Mutating an antibody Fv against a carboxymuconolactone decarboxylase family protein

The target was a carboxymuconolactone decarboxylase family protein from the Terrabacteria group, possibly a single domain of it: MTDKTRSIVTISSLISGGNLEQLDHHLQFAKQNGVTKEEVADIITHLAFYVGWPKAWSAFNKAKDIWK

The starting Fv, numbered sequentially along each chain: VH: QVQLVQSGAEVKKPGSSVKVSCKASGYSLRSNLINWVRQAPGQGLEWMGRISPYFGGTDYNGKFKGRVTITADKSTSTAYMELSSLRSEDTAVYYCARLITFGPTIDYWGQGTLVTVSS VL: DIVMTQTPLSLPVTPGEPASISCRSSKSLLDSNGFYILYWYLQKPGQSPQLLIYQVPNRASGVPDRFSGSGSGTDFTLKISRVEAEDVGVYYCAQWADNPITFGGGTKVEIK

All structures and outcomes here were predicted computationally, and none was tested in the lab.

1. The first variant was heavy G57→L, in CDR-H2, where the glycine only grazed target F49. It was predicted to outperform the starting design and became the current lead. The leucine packed against F49, and nearby heavy F55 picked up target H46. Glycine has no side chain to offer an aromatic ring, so the gain probably came from covering that hydrophobic surface.

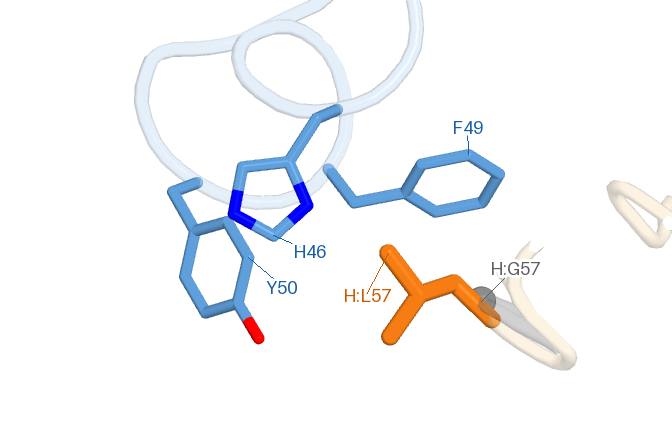
Heavy G57→L beside target H46, F49 and Y50, with the old side chain gray, the new one orange and target residues blue. In every panel, a dashed line is a polar contact in that particular model; the text follows the consensus of the predictions, so the two can differ.

2. Next came heavy R50→K + F55→V + F102→I. R50 had rested on target W53, F55 on target D42, T45 and H46, and F102, in CDR-H3, on target K37, V40, A41, F60, A63 and K64. Expected binding was on par with the current lead, which stayed. K50 kept W53, but V55 lost D42 and I102 lost V40 and A63. Meanwhile heavy Y54 reached target D42 and light D98 reached target P54, perhaps offsetting the losses.

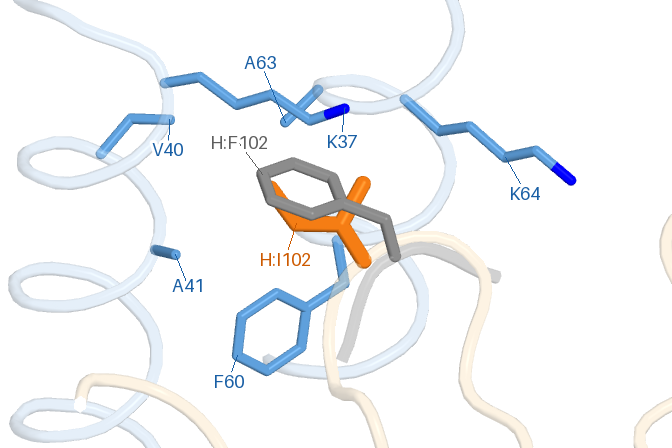
Heavy F102→I with target K37, V40, A41, F60, A63 and K64.

3. Heavy T101→V changed a CDR-H3 residue that lay against target F60. Modelled binding was superior to that of the current lead, and the mutation was carried forward. Valine touched the same ring, so the contacts alone did not explain the gain. It has nearly threonine's shape, with a methyl replacing the hydroxyl, and likely suited this nonpolar spot better.

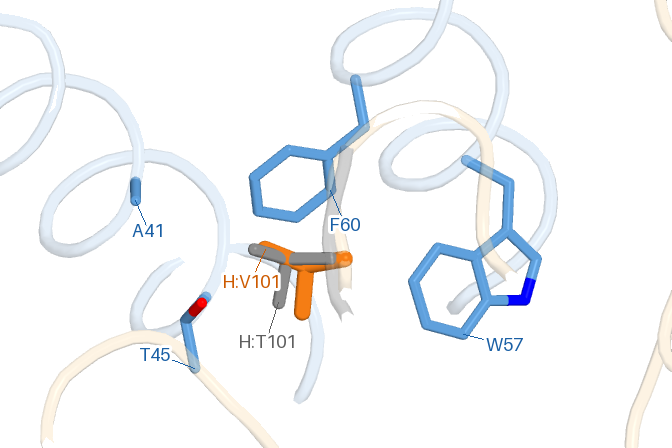
Heavy T101→V with target A41, T45, W57 and F60.

4. This variant combined heavy F55→Y + L57→R with light S32→G. Heavy F55 had contacted target D42 and T45, heavy L57 had covered target F49, and light S32 had hydrogen-bonded to target S58. Predicted affinity stood level with the current lead, so nothing was kept. Y55 held only D42, R57 still lay on F49, light G32 gave up the hydrogen bond, and heavy D59 came off F49. Those losses did not account for the tie, though arginine's long side chain may have partly stood in for leucine.

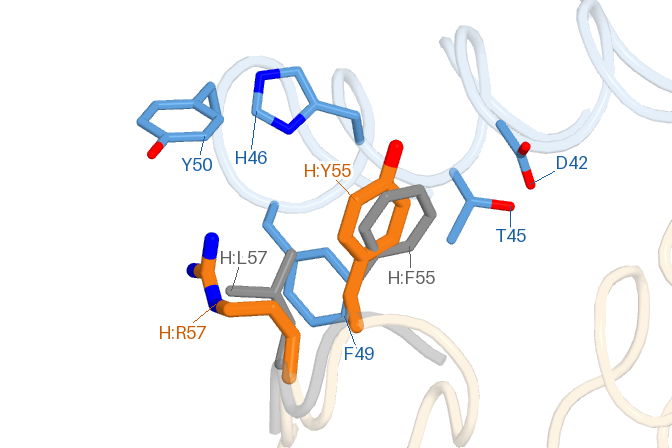
Heavy F55→Y + L57→R with target D42, T45, H46, F49 and Y50.

5. Heavy L33→E + T58→I was paired with light Y54→F. Heavy L33, in CDR-H1, had packed against target W53, while heavy T58 only brushed target F49 and the framework residue light Y54 only brushed target K64. The set sharply reduced predicted binding and was dropped. E33 hardly reached W53, I58 stayed peripheral, and light F54 had no stable contact. Heavy R30 also lost its salt bridge to target E38, although heavy L57 and light I37 gained packing. Putting a charge where leucine had met tryptophan was a plausible cause, but it was not tested alone.

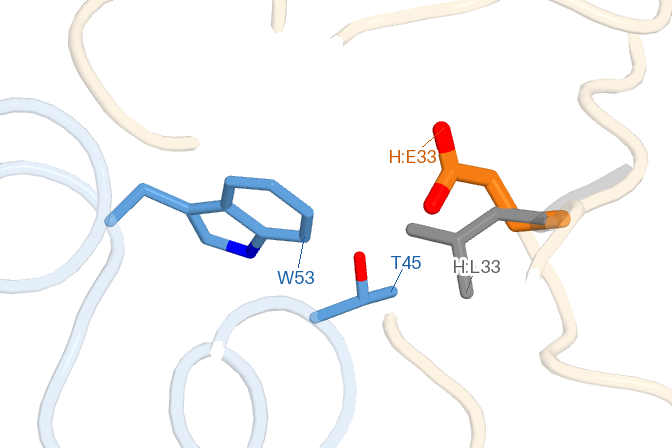
Heavy L33→E with target T45 and W53, the old binder overlaid on the new pose.

6. Heavy L57→F + V101→W came with light F35→H. The old residues had touched target F49, F60 and N61, respectively. Computed binding trailed far behind the current lead, which was retained. Heavy F57 contacted H46 and F49, and light H35 kept N61, but heavy W101 left F60 for target K37 and A41. Heavy F102 lost target V40, and the salt bridge from heavy R30 to target E38 disappeared. Tryptophan may have been too bulky for the valine's site, though the other mutations could have contributed.

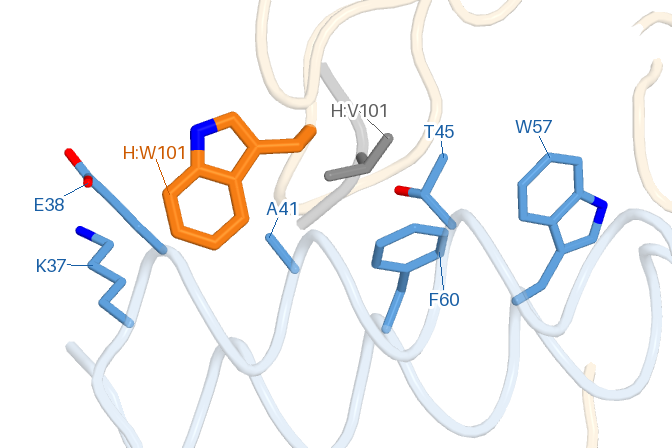
Heavy V101→W with target K37, E38, A41, T45, W57 and F60.

7. Heavy F102→W enlarged the ring that sat among target K37, V40, A41, F60, A63 and K64. It was predicted to match the current lead and was not adopted. Tryptophan kept all those partners, and the backbone of heavy G103 gained a hydrogen bond to K64. The site apparently had room for a larger ring, but phenylalanine may already have buried most of the useful surface.

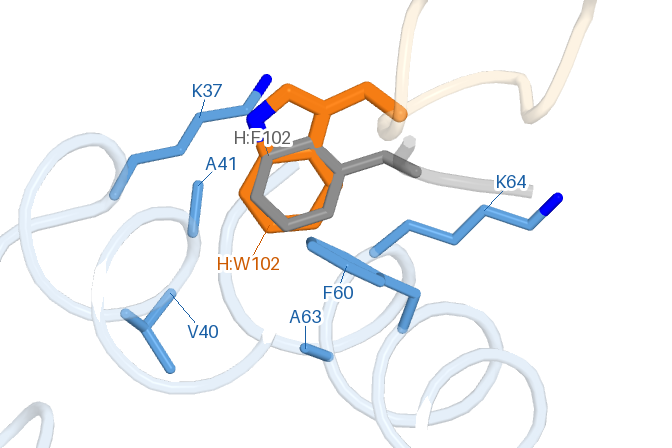
Heavy F102→W with target K37, V40, A41, F60, A63 and K64.

8. Heavy V101→Y replaced the valine on target F60, with no other mutation. Binding was expected to be much weaker than the current lead's, so valine stayed. Tyrosine retained F60, added packing on target A41 and T45, and hydrogen-bonded to T45. Those extra contacts did not explain the drop. Fitting a large ring into a small space may have disturbed the seating of the loop.

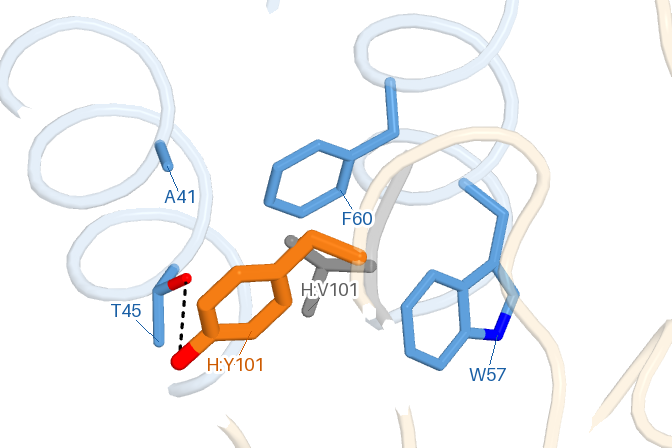
Heavy V101→Y with target A41, T45, W57 and F60.

9. Heavy G103→H added a side chain in CDR-H3, where glycine had skimmed target F60, N61 and K64. Modelled binding was inferior to that of the current lead, and the variant was set aside. Histidine packed on K64, and heavy L57 gained target H46. Since no contact loss stood out, one possibility was that the loop needed a backbone shape that glycine adopts more easily.

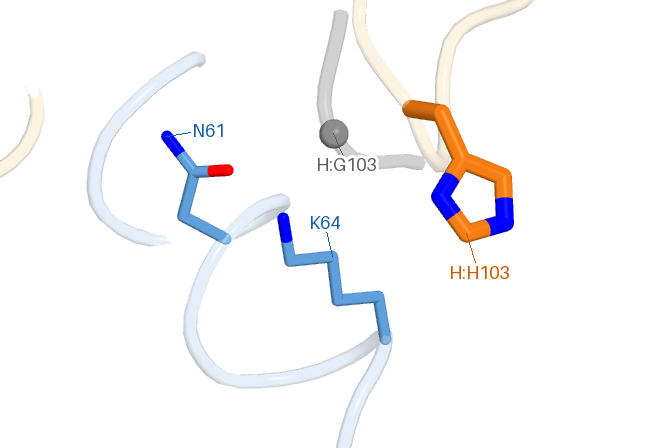
Heavy G103→H with target N61 and K64.

10. Heavy F102→Y was combined with light S32→Q + Y54→F. Heavy F102 had filled the site running from target K37 to K64, light S32 had hydrogen-bonded to target S58, and light Y54 had grazed target K64. Predicted affinity fell below the current lead's, and none was kept. Y102 hydrogen-bonded to the K37 backbone but lost target V40. Light Q32 traded the S58 bond for packing on target L20, and light F54 made no lasting contact. Either the new hydroxyl or the bulkier glutamine could have been costly. The missing S58 bond seemed less decisive, since variant 4 had also lacked it.

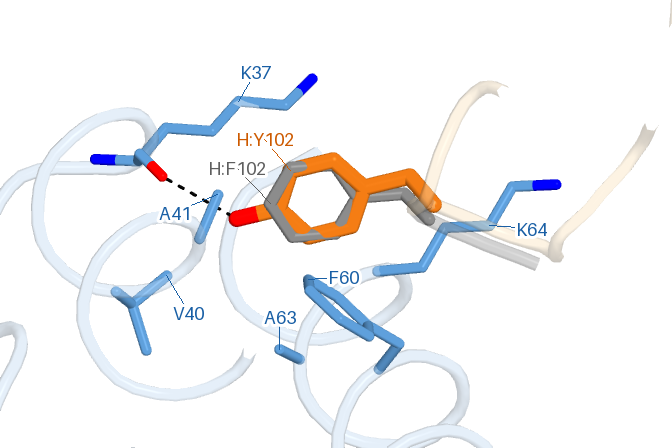
Heavy F102→Y with target K37, V40, A41, F60, A63 and K64.

11. Heavy V101→I added a single carbon to the side chain facing target F60. This greatly reduced computed binding, so the current lead stood. Isoleucine touched target A41 as well as F60, while neighbouring heavy F102 lost target V40. Together with the tyrosine and tryptophan results, this suggested a tight size limit, with anything larger than valine liable to unsettle the loop.

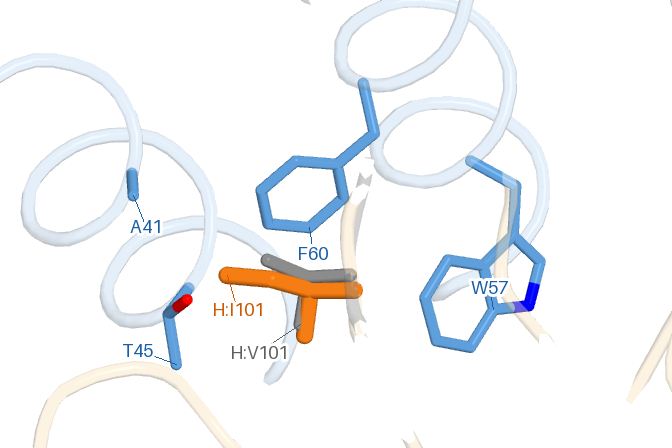
Heavy V101→I with target A41, T45, W57 and F60.

12. Heavy F55→L was joined by light F35→I + A97→Y. Heavy F55 had lain on target D42 and T45, light F35 on target N61, and light A97, in CDR-L3, had scarcely reached target P54. Predicted binding surpassed that of the current lead, and all three were carried forward. L55 contacted D42, T45 and H46, I35 kept N61, and Y97 packed on P54. Heavy Y54 also gained D42, while light D31 and S32 made new contacts with target S58 as light N33 stopped packing there. Aromatic rings stack well on proline, which made Y97 a plausible contributor, but no mutation was isolated.

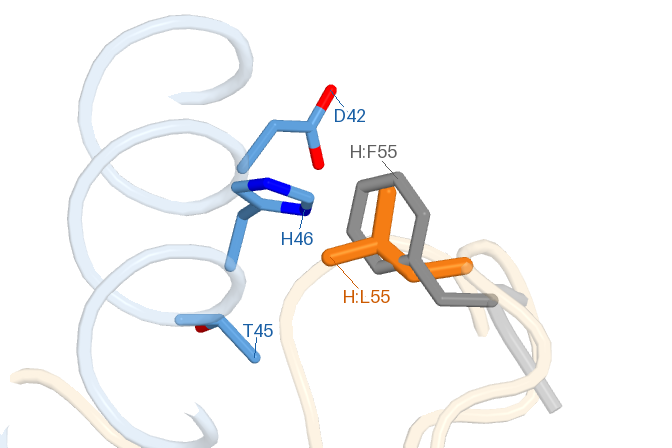
Heavy F55→L with target D42, T45 and H46.

13. Heavy Y54→V + L57→R went in with light Q55→P. Heavy Y54 had contacted target D42, heavy L57 had covered target H46 and F49, and light Q55, in CDR-L2, had hydrogen-bonded to target N61. The set was predicted to underperform the current lead and was discarded. V54 barely reached D42, R57 kept only F49, and P55 lost the N61 bond. Heavy L55 also came off D42, and light W96 stopped packing on target W57. Because R57 had been tolerated in variant 4, the other mutations or the combined losses seemed likelier causes.

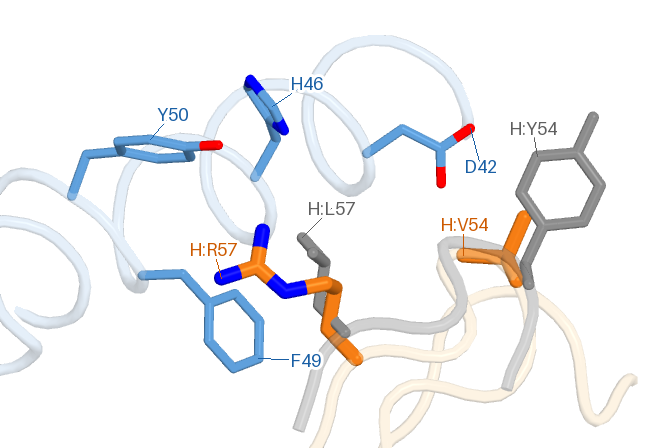
Heavy Y54→V + L57→R with target D42, H46, F49 and Y50.

14. Heavy D59→L accompanied light D31→T + Y97→F. Heavy D59 had touched target F49 and hydrogen-bonded to target W53, light D31 had touched target S58 and hydrogen-bonded to target N61, and light Y97 had rested on target P54. Expected binding was far weaker than that of the current lead, which remained. F97 kept P54, but L59 merely packed on W53 and T31 made only glancing contact. Light N33 also lost its bond to target K62, and heavy V101 came off target W57. Losing both aspartates' hydrogen bonds was the likeliest explanation, though their effects could not be separated.

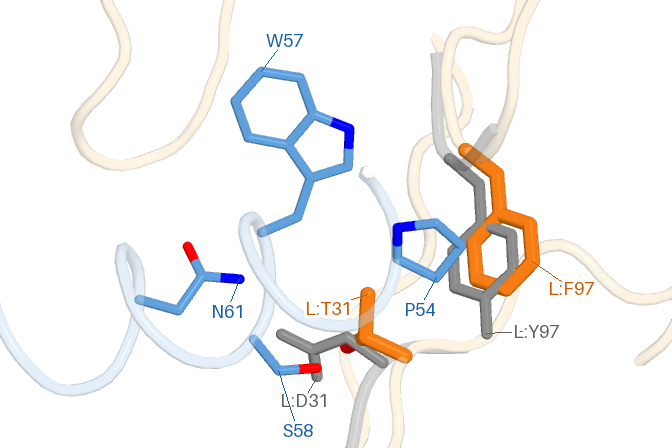
Light D31→T + Y97→F with target P54, W57, S58 and N61.

15. Heavy P53→I altered a CDR-H2 residue with no consistent target contact. Modelled binding was about the same as the current lead's, so proline stayed. Isoleucine did not engage the target either. Heavy L33 and R50 gained target F49 and heavy L57 gained target Y50, while heavy R30 lost its salt bridge to target E38 and light W96 its packing on target W57. These indirect shifts may have cancelled out.

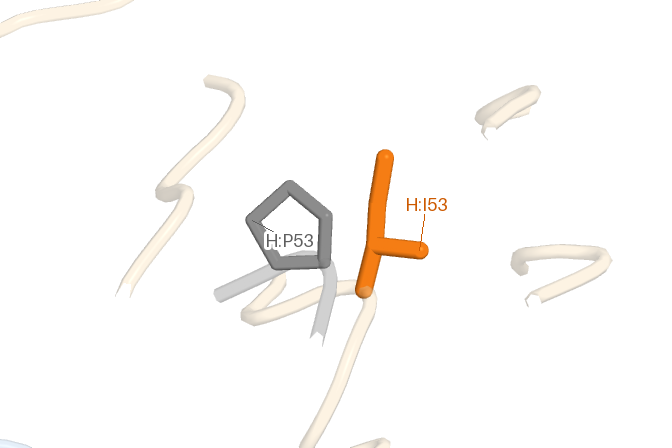
Heavy P53→I, with no target residue near enough to draw.

16. Light N33→I replaced a CDR-L1 asparagine that had hydrogen-bonded to target K62 and the backbone of target S58. Predicted affinity was below that of the current lead, and the mutation was dropped. Isoleucine packed on target N61 and K62 but could form neither bond. Light D31 also lost its packing on S58, and light S32 its backbone bond there. This polar patch apparently needed hydrogen-bond partners more than added hydrophobic surface.

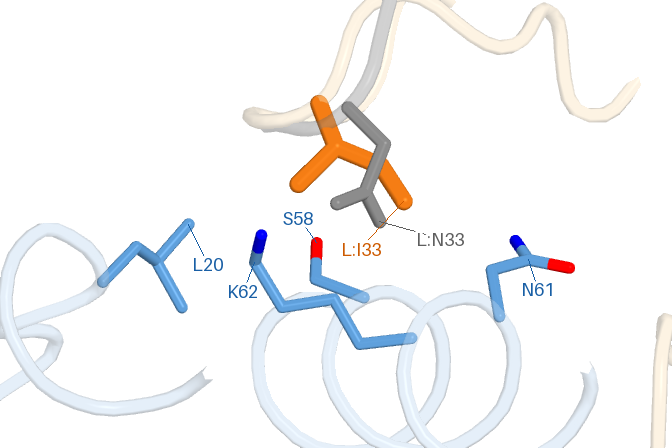
Light N33→I with target L20, S58, N61 and K62.

The best design overall was variant 12, carrying heavy F55→L + G57→L + T101→V and light F35→I + A97→Y. It was predicted to bind far better than the starting Fv, with a confidently modelled interface.

Its sequence: VH: QVQLVQSGAEVKKPGSSVKVSCKASGYSLRSNLINWVRQAPGQGLEWMGRISPYLGLTDYNGKFKGRVTITADKSTSTAYMELSSLRSEDTAVYYCARLIVFGPTIDYWGQGTLVTVSS VL: DIVMTQTPLSLPVTPGEPASISCRSSKSLLDSNGIYILYWYLQKPGQSPQLLIYQVPNRASGVPDRFSGSGSGTDFTLKISRVEAEDVGVYYCAQWYDNPITFGGGTKVEIK

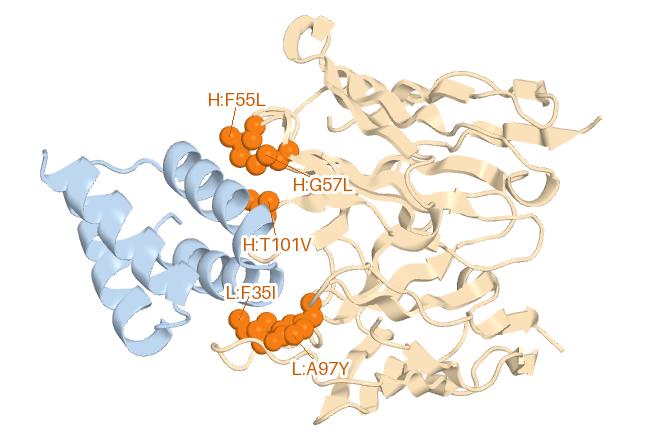
The final complex, with the target pale blue, the binder pale orange and side chains differing from the start as orange spheres.

Against this helical site, the predictions favored closely fitted hydrophobic side chains on the heavy chain. The clearest cases were leucine at heavy 57, covering target H46 and F49, and valine at heavy 101, against target W57 and F60. Heavy 102 suited phenylalanine or tryptophan in the site lined by target V40, A41, F60 and A63. Leucine at heavy 55 and an aromatic at light 97, over target P54, were favored as part of a group. The best model also had heavy L33 and R50 on target W53, and heavy L99, heavy P104 and light W96 on target W57.

Around that core, the predictions favored keeping polar partners: light N33 for target S58 and K62 and, less certainly, light D31 and Q55 for target N61 and heavy D59 for target W53. Heavy R30 formed salt bridges with target E38 and D42, although losing the E38 bridge was not always costly. The changes to avoid, on these predictions, were anything larger than valine at heavy 101, bulk at heavy G103, hydrophobic replacements for those hydrogen-bonding residues, and probably a charge at heavy 33.